# Antibody Fv design against a Mycobacteriaceae S-adenosyl-L-methionine-dependent methyltransferase

Target methyltransferase: MPRTDNDSWDITQSVGSTALGVAAARAAETESENPLINDPFARVFVDAAGAGMWSIYADPALLAKAVEIEPEVRTQTQLMVDFMATRTAFFDEFFLGAADAGVRQVVILASGLDARSWRLPWPDGTVVYELDQPKVLDFKTATLRDHGADPTAQLVTIPIDLRQDWPKALQD

Starting Fv: VH: EVQLVESGGGLVQPGGSLRLSCAASGFTFSNYNIHWVRQAPGKGLEWVARIQIRGRYTRYADSVKGRFTISADTSKNTAYLQMNSLRAEDTAVYYCSRDPGTYRFALDVWGQGTLVTVSS VL: DIQMTQSPSSLSASVGDRVTITCRASQDVYIFLAWYQQKPGKAPKLLIYSARRLQSGVPSRFSGSRSGTDFTLTISSLQPEDFATYYCQQTYKLPLTFGQGTKVEIK

A model of the two together, with the target as the first chain:
Amino acid sequence: MPRTDNDSWDITQSVGSTALGVAAARAAETESENPLINDPFARVFVDAAGAGMWSIYADPALLAKAVEIEPEVRTQTQLMVDFMATRTAFFDEFFLGAADAGVRQVVILASGLDARSWRLPWPDGTVVYELDQPKVLDFKTATLRDHGADPTAQLVTIPIDLRQDWPKALQD
Amino acid sequence: EVQLVESGGGLVQPGGSLRLSCAASGFTFSNYNIHWVRQAPGKGLEWVARIQIRGRYTRYADSVKGRFTISADTSKNTAYLQMNSLRAEDTAVYYCSRDPGTYRFALDVWGQGTLVTVSS
Amino acid sequence: DIQMTQSPSSLSASVGDRVTITCRASQDVYIFLAWYQQKPGKAPKLLIYSARRLQSGVPSRFSGSRSGTDFTLTISSLQPEDFATYYCQQTYKLPLTFGQGTKVEIK
């Protein structure tokens, strides 16, 4: 296991498994015939985390097996992939539009395993603040660094428990 | 017109040093990664090094770690490869190339190459 | 490191022939594979990225496909300017690695 420490195991449980499901959906869309989005980093997170419930979105062979048992899984899986792709495209357009309008400080709350700070063409001087749980931020940054990817903006990670007062954490 | 132009190649003895330059034009230099890729005479392509210009992050092939240093001067839109402790097996045409990050590390523009010959 | 095994090492073909070159990755690289064309004395030129997407300015007779870790470059009707050496390269992970090359020669 390339990441045998507690960080990899922690990311596969609870909140981390939701983020991996969303990443797997983005990877599936990116790797599809005519993708709406281009997230070349989503697959890296799925690969680093190994197999789990999120694999249904990113493993065609597993999906094919599941469909043999329950055909409705194909439609349900595709709807989730389409939803995540549309949401990602919307936010990408929003962030780039704001950058075109001169915005150079960006806050992303509950950033999850979306690698916008690595994949979007941020203008020079842009600072992106990413707020999420420590294990999500640590997994994201370490996994991409190990893969040879580096941010395209100045990245400031702010680890917090999202059930608590995150506006206060920003002031720090 | 997007261009990369290498220079600085030549004949050098084993153990010697050489600095290659890669002058960029026609694009926003700091938005890209710059790579060096070499090709020994009659052989295939071998990746050597990469710099992410904006953050100045560098990565190296194991065969050149500790001997080669990639760097960049954004005021001159130029990347460099400092090659020290040169060996006969470093003899190759050295290409600089860029990657936009959009499709990971695909190398969409290449320079013409500069020949480095390491011979006693 | 991810090894890229390319086959054949060379082939002879006539103008108008359909040419197929294959490349196998030693581990999954998903869609992150590029194809390059190199003519003697010149730099490589990007043809295909993300396994099957044509780079701007590349003729539509070039196509790429993927089946697992097996990748294929196809030239549907070989033209005189297509006689060159072709390389695959995984774009997934550093260090970048290339196939050994396939030389396409005139028959």

The starting Fv covered two main stretches of the target: Glu31 to Asp47, and Arg145 to Thr152, with Asp124 nearby. Light-chain aromatics lay against target Pro40, Arg43, Val44 and His147, while arginines in heavy-chain CDR-H2 paired with target Asp124 and Asp150. Residues are numbered sequentially along each chain, not by an antibody scheme. All structures and effects described here were computed, not measured.

1. Light-chain Phe32Tyr made the modelled interaction stronger and became the baseline, the design on which further swaps were made. Both rings at this CDR-L1 position rested on target Pro40 and Arg43. Elsewhere, heavy-chain Gln52 and light-chain Leu94 gained hydrogen bonds to the target backbone, and a few other contacts lapsed. The added hydroxyl had no evident partner, so the local contacts did not explain the gain.

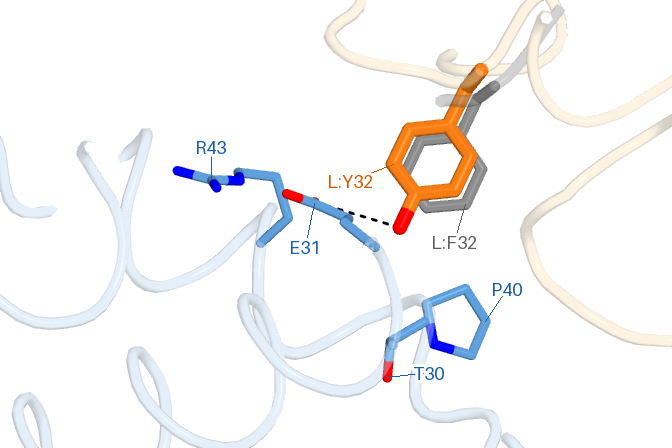
Light-chain Phe32Tyr, with the old side chain in gray, the new one in orange, and target Thr30, Glu31, Pro40 and Arg43 in blue. Throughout, dashed lines are the polar contacts of just the one model drawn; the text counts only contacts that most of the models share.

2. With heavy-chain Arg50Lys and light-chain Tyr92Lys, the modelled interaction became much weaker. In the baseline, Arg50 of CDR-H2 formed a salt bridge with target Asp150 and a hydrogen bond to the Gly148 backbone. Tyr92 of CDR-L3 covered target Val44 and His147 and bonded to Asp47. Lysine offers neither arginine's spread of hydrogen-bond donors nor a flat ring, but the mutant could not be placed reliably, and either swap may have been responsible.

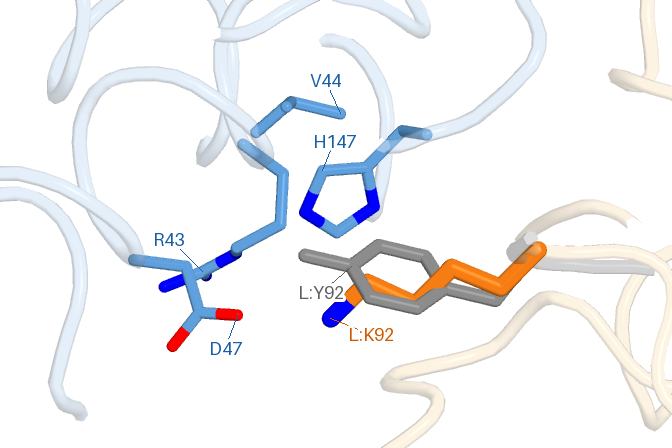
Light-chain Tyr92Lys, overlaid on the baseline pose beside target Arg43, Val44, Asp47 and His147.

3. Heavy-chain Arg54Ser and Arg59Asp, together with light-chain Arg53Leu, greatly weakened the modelled interaction. Ser54 gave up the arginine's hold on target Trp122, Pro123 and Asp124. Asp59 found a salt bridge with target Arg145, but put a negative charge beside Asp150, the arginine's former partner. Leu53 lost the hydrogen bonds to the backbone of target Ser32 and Glu33, and the Fv shifted. Any of these changes could have contributed.

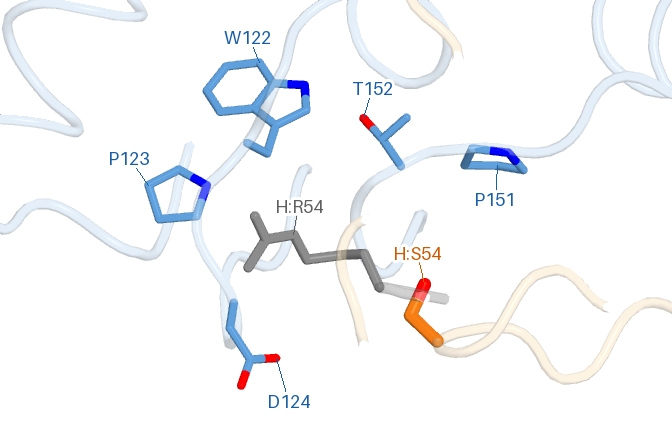
Heavy-chain Arg54Ser with target Trp122, Pro123, Asp124, Pro151 and Thr152.

4. Heavy-chain Arg56Ser and Tyr103Gly strengthened the modelled interaction, and both entered the baseline. Position 56 had no lasting contact with the target before or after. In CDR-H3, Tyr103 had lain against target Phe41, Val44, His147 and Ala149, whereas glycine only grazed Pro40 and Phe41. The contacts did not account for the improvement. Removing the ring may have eased crowding, but neither swap was tested alone.

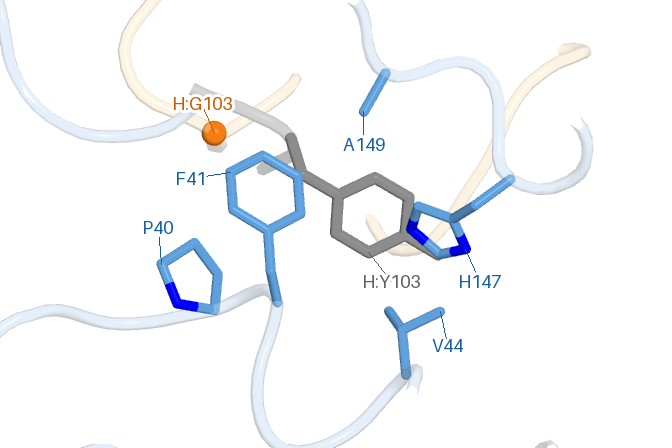
Heavy-chain Tyr103Gly among target Pro40, Phe41, Val44, His147 and Ala149.

5. Light-chain Tyr92Arg left the modelled interaction far weaker. The arginine formed a salt bridge with target Asp47 and stayed against His147, but no longer covered Val44. The Fv moved, and heavy-chain Arg50 and light-chain Arg53 and Leu94 lost hydrogen bonds to the target backbone. A charge pair was apparently a poor substitute for a ring on this partly nonpolar patch.

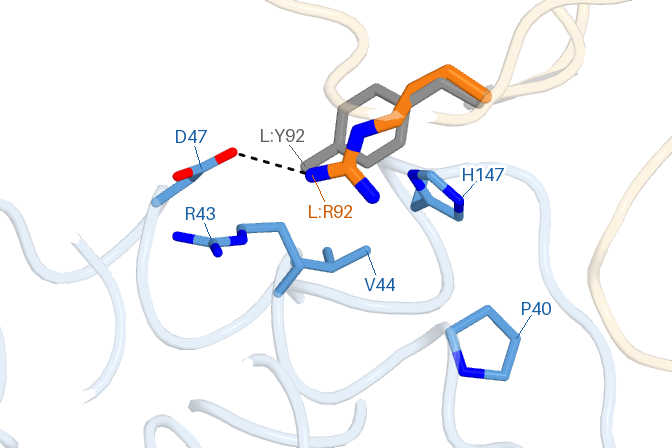
Light-chain Tyr92Arg with target Pro40, Arg43, Val44, Asp47 and His147.

6. The light-chain pair Tyr32Arg and Lys93Arg made little difference to the modelled interaction and was not kept. Arg32 stayed against target Pro40 and added a hydrogen bond to its backbone. Arg93 stayed against target His147 and reached the backbone of Asp146. The preserved packing may explain why the pair was tolerated, although the extra bonds brought no net gain.

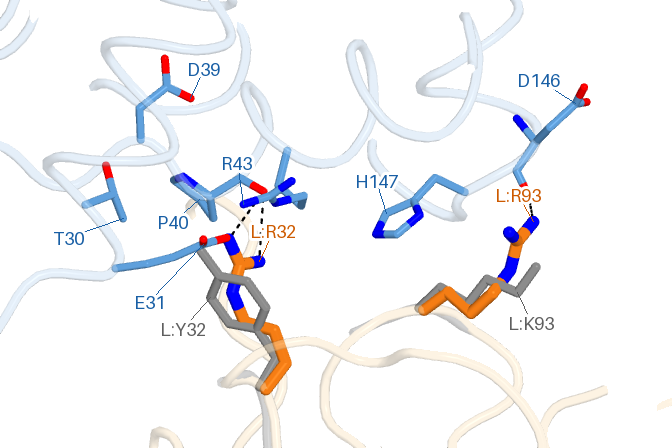
Light-chain Tyr32Arg and Lys93Arg near target Glu31, Pro40, Arg43, Asp146 and His147.

7. After heavy-chain Arg54Asn and Tyr57Asp, the modelled interaction was weaker. Asn54 touched target Asp150, but lost the salt bridge to Asp124 and the bond to the Trp122 backbone. Asp57 made no stable contact where tyrosine had covered target Asp150 and Pro151. The pose shifted, and heavy-chain Arg50 lost its salt bridge too. A more negative CDR-H2 with shorter side chains probably suited this acidic surface less well.

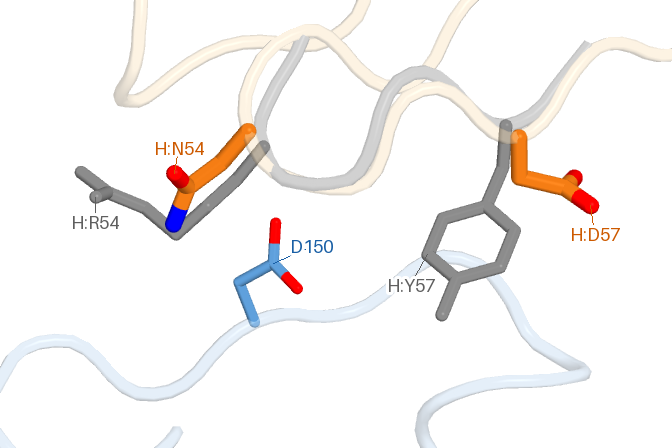
Heavy-chain Arg54Asn and Tyr57Asp near target Asp150, with the baseline Fv overlaid on the mutant's pose.

8. Combining heavy-chain Gly101Gln and Thr102Ala with light-chain Tyr92Phe gave a stronger modelled interaction, and this mutant became the baseline. Gln101 only brushed the target. Position 102 traded packing against target Arg119 for a hydrogen bond from its own backbone to Asn38. Phe92 lost tyrosine's hydrogen bonds but lay across target Arg43, Val44, Asp47 and His147, while light-chain Tyr32 gained packing against target Glu31. The hydroxyl at 92 thus seemed dispensable, though no single swap could be credited.

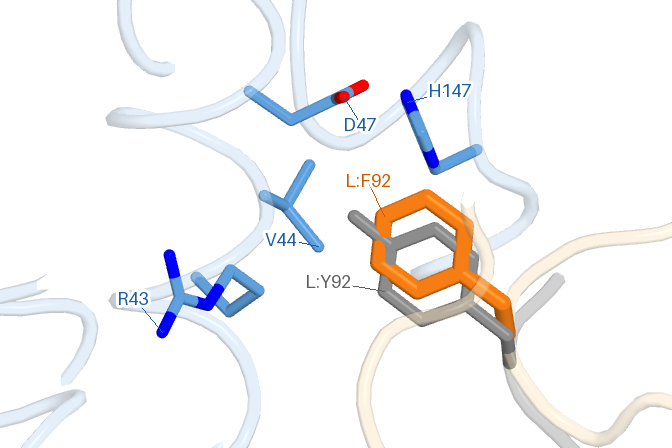
Light-chain Tyr92Phe with target Arg43, Val44, Asp47 and His147.

9. Light-chain Lys93Leu weakened the modelled interaction. Leucine still touched target His147, but neighbouring light-chain Leu94 lost its backbone hydrogen bond to that residue. Heavy-chain Tyr57 and light-chain Tyr32 also lost some packing. A long, unbranched, positive side chain may help seat CDR-L3, which would fit the tolerance of arginine in mutant 6.

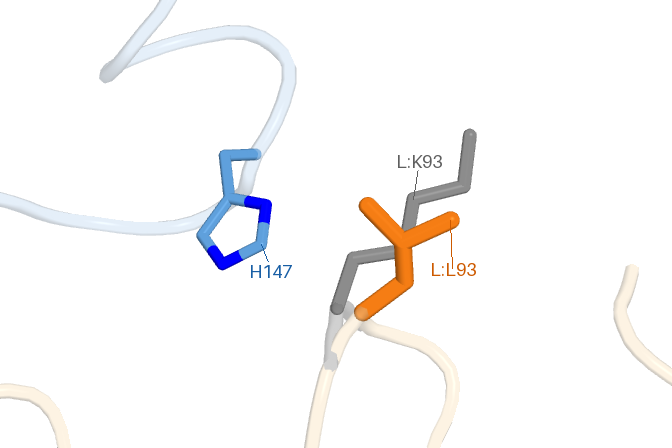
Light-chain Lys93Leu beside target His147.

10. The mutant carrying heavy-chain Tyr57Gly with light-chain Tyr32Val and Arg53His had a much weaker modelled interaction. No dependable pose emerged, so only the old contacts offered clues. Tyr57 had covered target Asp150 and Pro151, and Arg53 had bonded to the backbone of target Ser32 and Glu33. Tyr32 had by now acquired a hydrogen bond to target Glu31, alongside its packing on Pro40 and Arg43. Shrinking all three side chains plausibly removed support across the site.

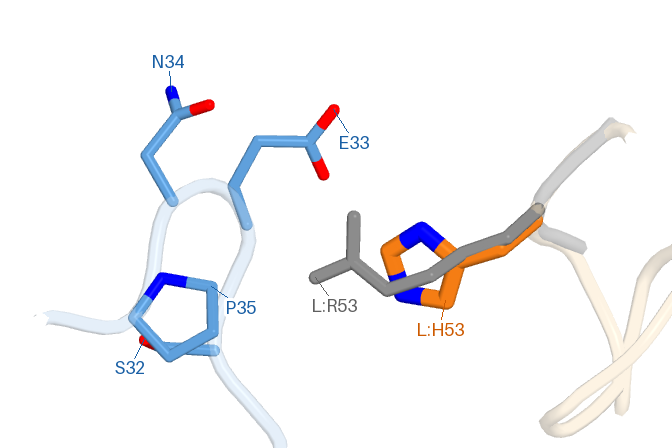
Light-chain Arg53His, overlaid on the baseline pose beside target Ser32, Glu33, Asn34 and Pro35.

11. Heavy-chain Arg104Glu left the modelled interaction essentially unchanged, so the baseline kept arginine. The arginine had rested on target Pro40, which glutamate scarcely reached, and heavy-chain Gln101 gained contact with target Thr152. Tolerance of a charge reversal suggested that this CDR-H3 side chain contributed little.

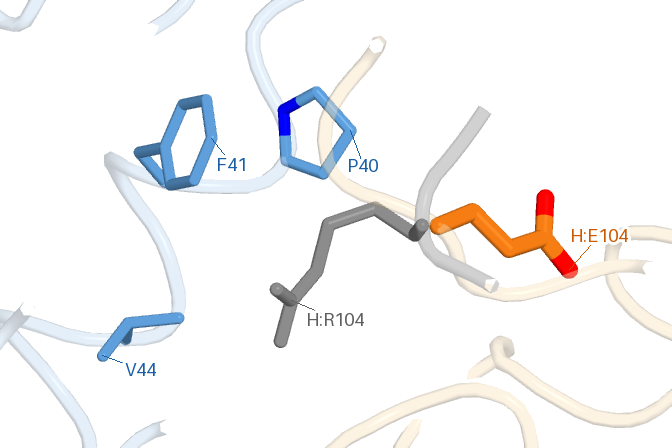
Heavy-chain Arg104Glu near target Pro40, Phe41 and Val44.

12. Heavy-chain Ala102Gln plus light-chain Phe92Ile and Lys93Leu made the modelled interaction far weaker. Gln102 lay against target Arg119 and Pro121 instead of bonding to Asn38. Ile92 held none of the ring's contacts. Leu93 still touched target His147, but light-chain Leu94 again lost its backbone bond. The drop exceeded that from Lys93Leu alone, possibly because branched isoleucine could not span the patch as a ring did, although Gln102 may have shared the blame.

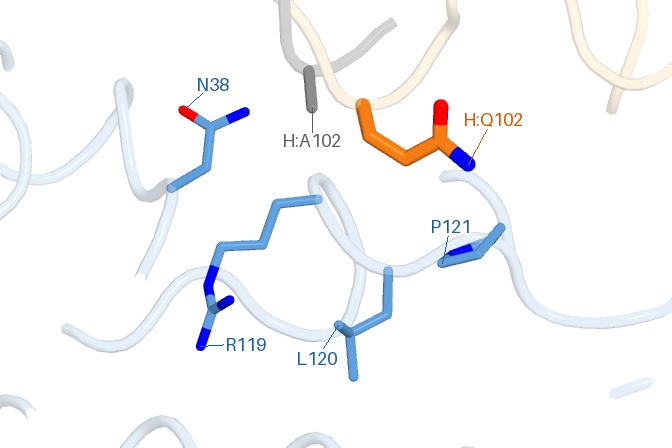
Heavy-chain Ala102Gln with target Asn38, Arg119, Leu120 and Pro121.

13. With heavy-chain Ala102Asn, the modelled interaction held about level, and alanine stayed in the baseline. Asparagine lost the backbone hydrogen bond to target Asn38 and only skimmed that residue, Pro40 and Phe41. Heavy-chain Gln101 picked up contact with target Thr152. The lost bond appeared to be either minor or easily offset.

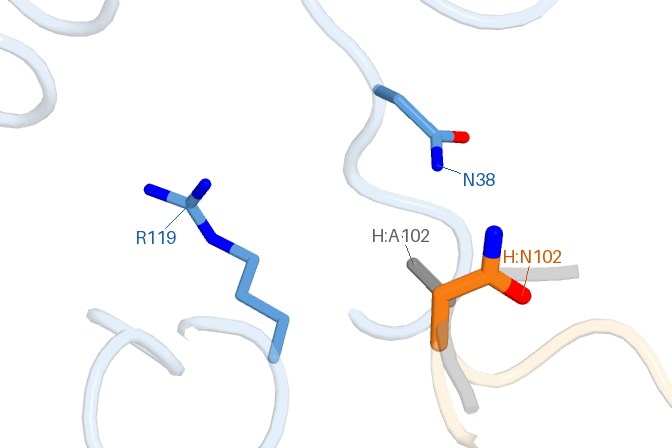
Heavy-chain Ala102Asn near target Asn38 and Arg119.

14. Heavy-chain Phe105Tyr and light-chain Tyr30Arg sharply weakened the modelled interaction. Tyr105 gained a hydrogen bond to the backbone of target Gly148. Arg30 formed a salt bridge with target Asp47, but brought its positive charge close to Arg43, where the ring had packed. Light-chain Tyr32 also lost its packing on target Glu31 and Arg43. Repulsion and a disturbed CDR-L1 may have outweighed the new bonds, though the two swaps were not separated.

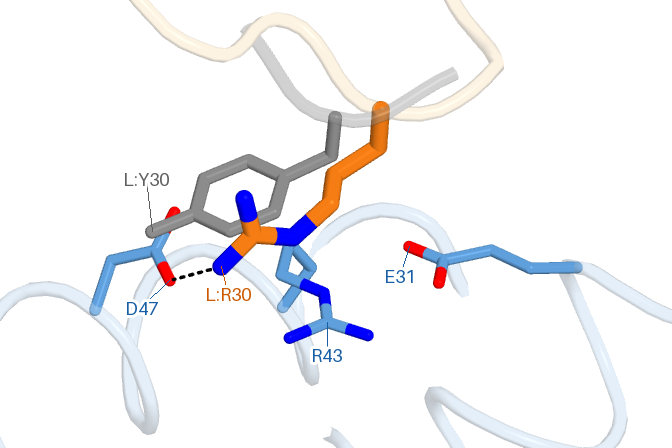
Light-chain Tyr30Arg with target Glu31, Arg43 and Asp47.

The best design was mutant 8, whose modelled interaction was far stronger than that of the starting Fv and whose interface was predicted with confidence. It carried heavy-chain Arg56Ser, Gly101Gln, Thr102Ala and Tyr103Gly, and light-chain Phe32Tyr and Tyr92Phe.

Final Fv: VH: EVQLVESGGGLVQPGGSLRLSCAASGFTFSNYNIHWVRQAPGKGLEWVARIQIRGSYTRYADSVKGRFTISADTSKNTAYLQMNSLRAEDTAVYYCSRDPQAGRFALDVWGQGTLVTVSS VL: DIQMTQSPSSLSASVGDRVTITCRASQDVYIYLAWYQQKPGKAPKLLIYSARRLQSGVPSRFSGSRSGTDFTLTISSLQPEDFATYYCQQTFKLPLTFGQGTKVEIK

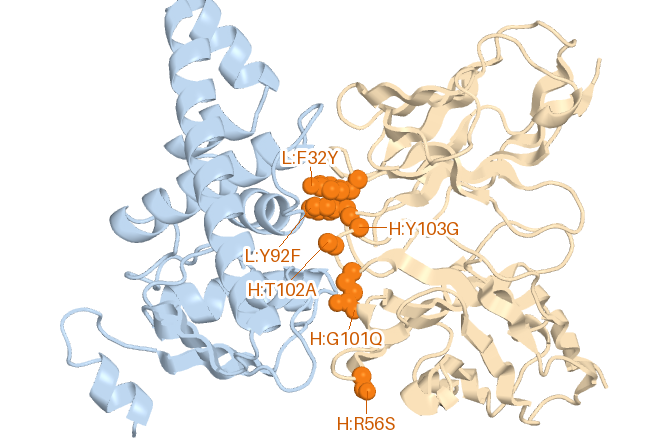
The final complex, with the target in pale blue, the Fv in pale orange, and side chains changed from the start as orange spheres.

Overall, the predictions favored aromatic rings at light-chain 30, 32 and 92, over the target surface formed by Pro40, Arg43, Val44, Asp47 and His147. Tyrosine outperformed phenylalanine at 32, where arginine was also tolerated in a double mutant, and either ring served at 92. Light-chain 93 did better with lysine than with leucine.

On the acidic side, around target Asp124 and Asp150, the favored designs kept heavy-chain Arg50, Arg54 and Arg59, with Tyr57 for packing. They also kept light-chain Arg53 against the backbone of target Ser32 and Glu33. The evidence for these positions came only from combined swaps. Heavy-chain CDR-H3 was more permissive, accepting glycine at 103, alanine or asparagine at 102, and either charge at 104.

The predictions argued against shortening the contacting CDR-H2 side chains or making them acidic, and against replacing the rings at light-chain 30 or 92 with positive residues. Target Asp47 lay beside Arg43, and both mutants that traded a ring for a salt bridge there had a much weaker modelled interaction.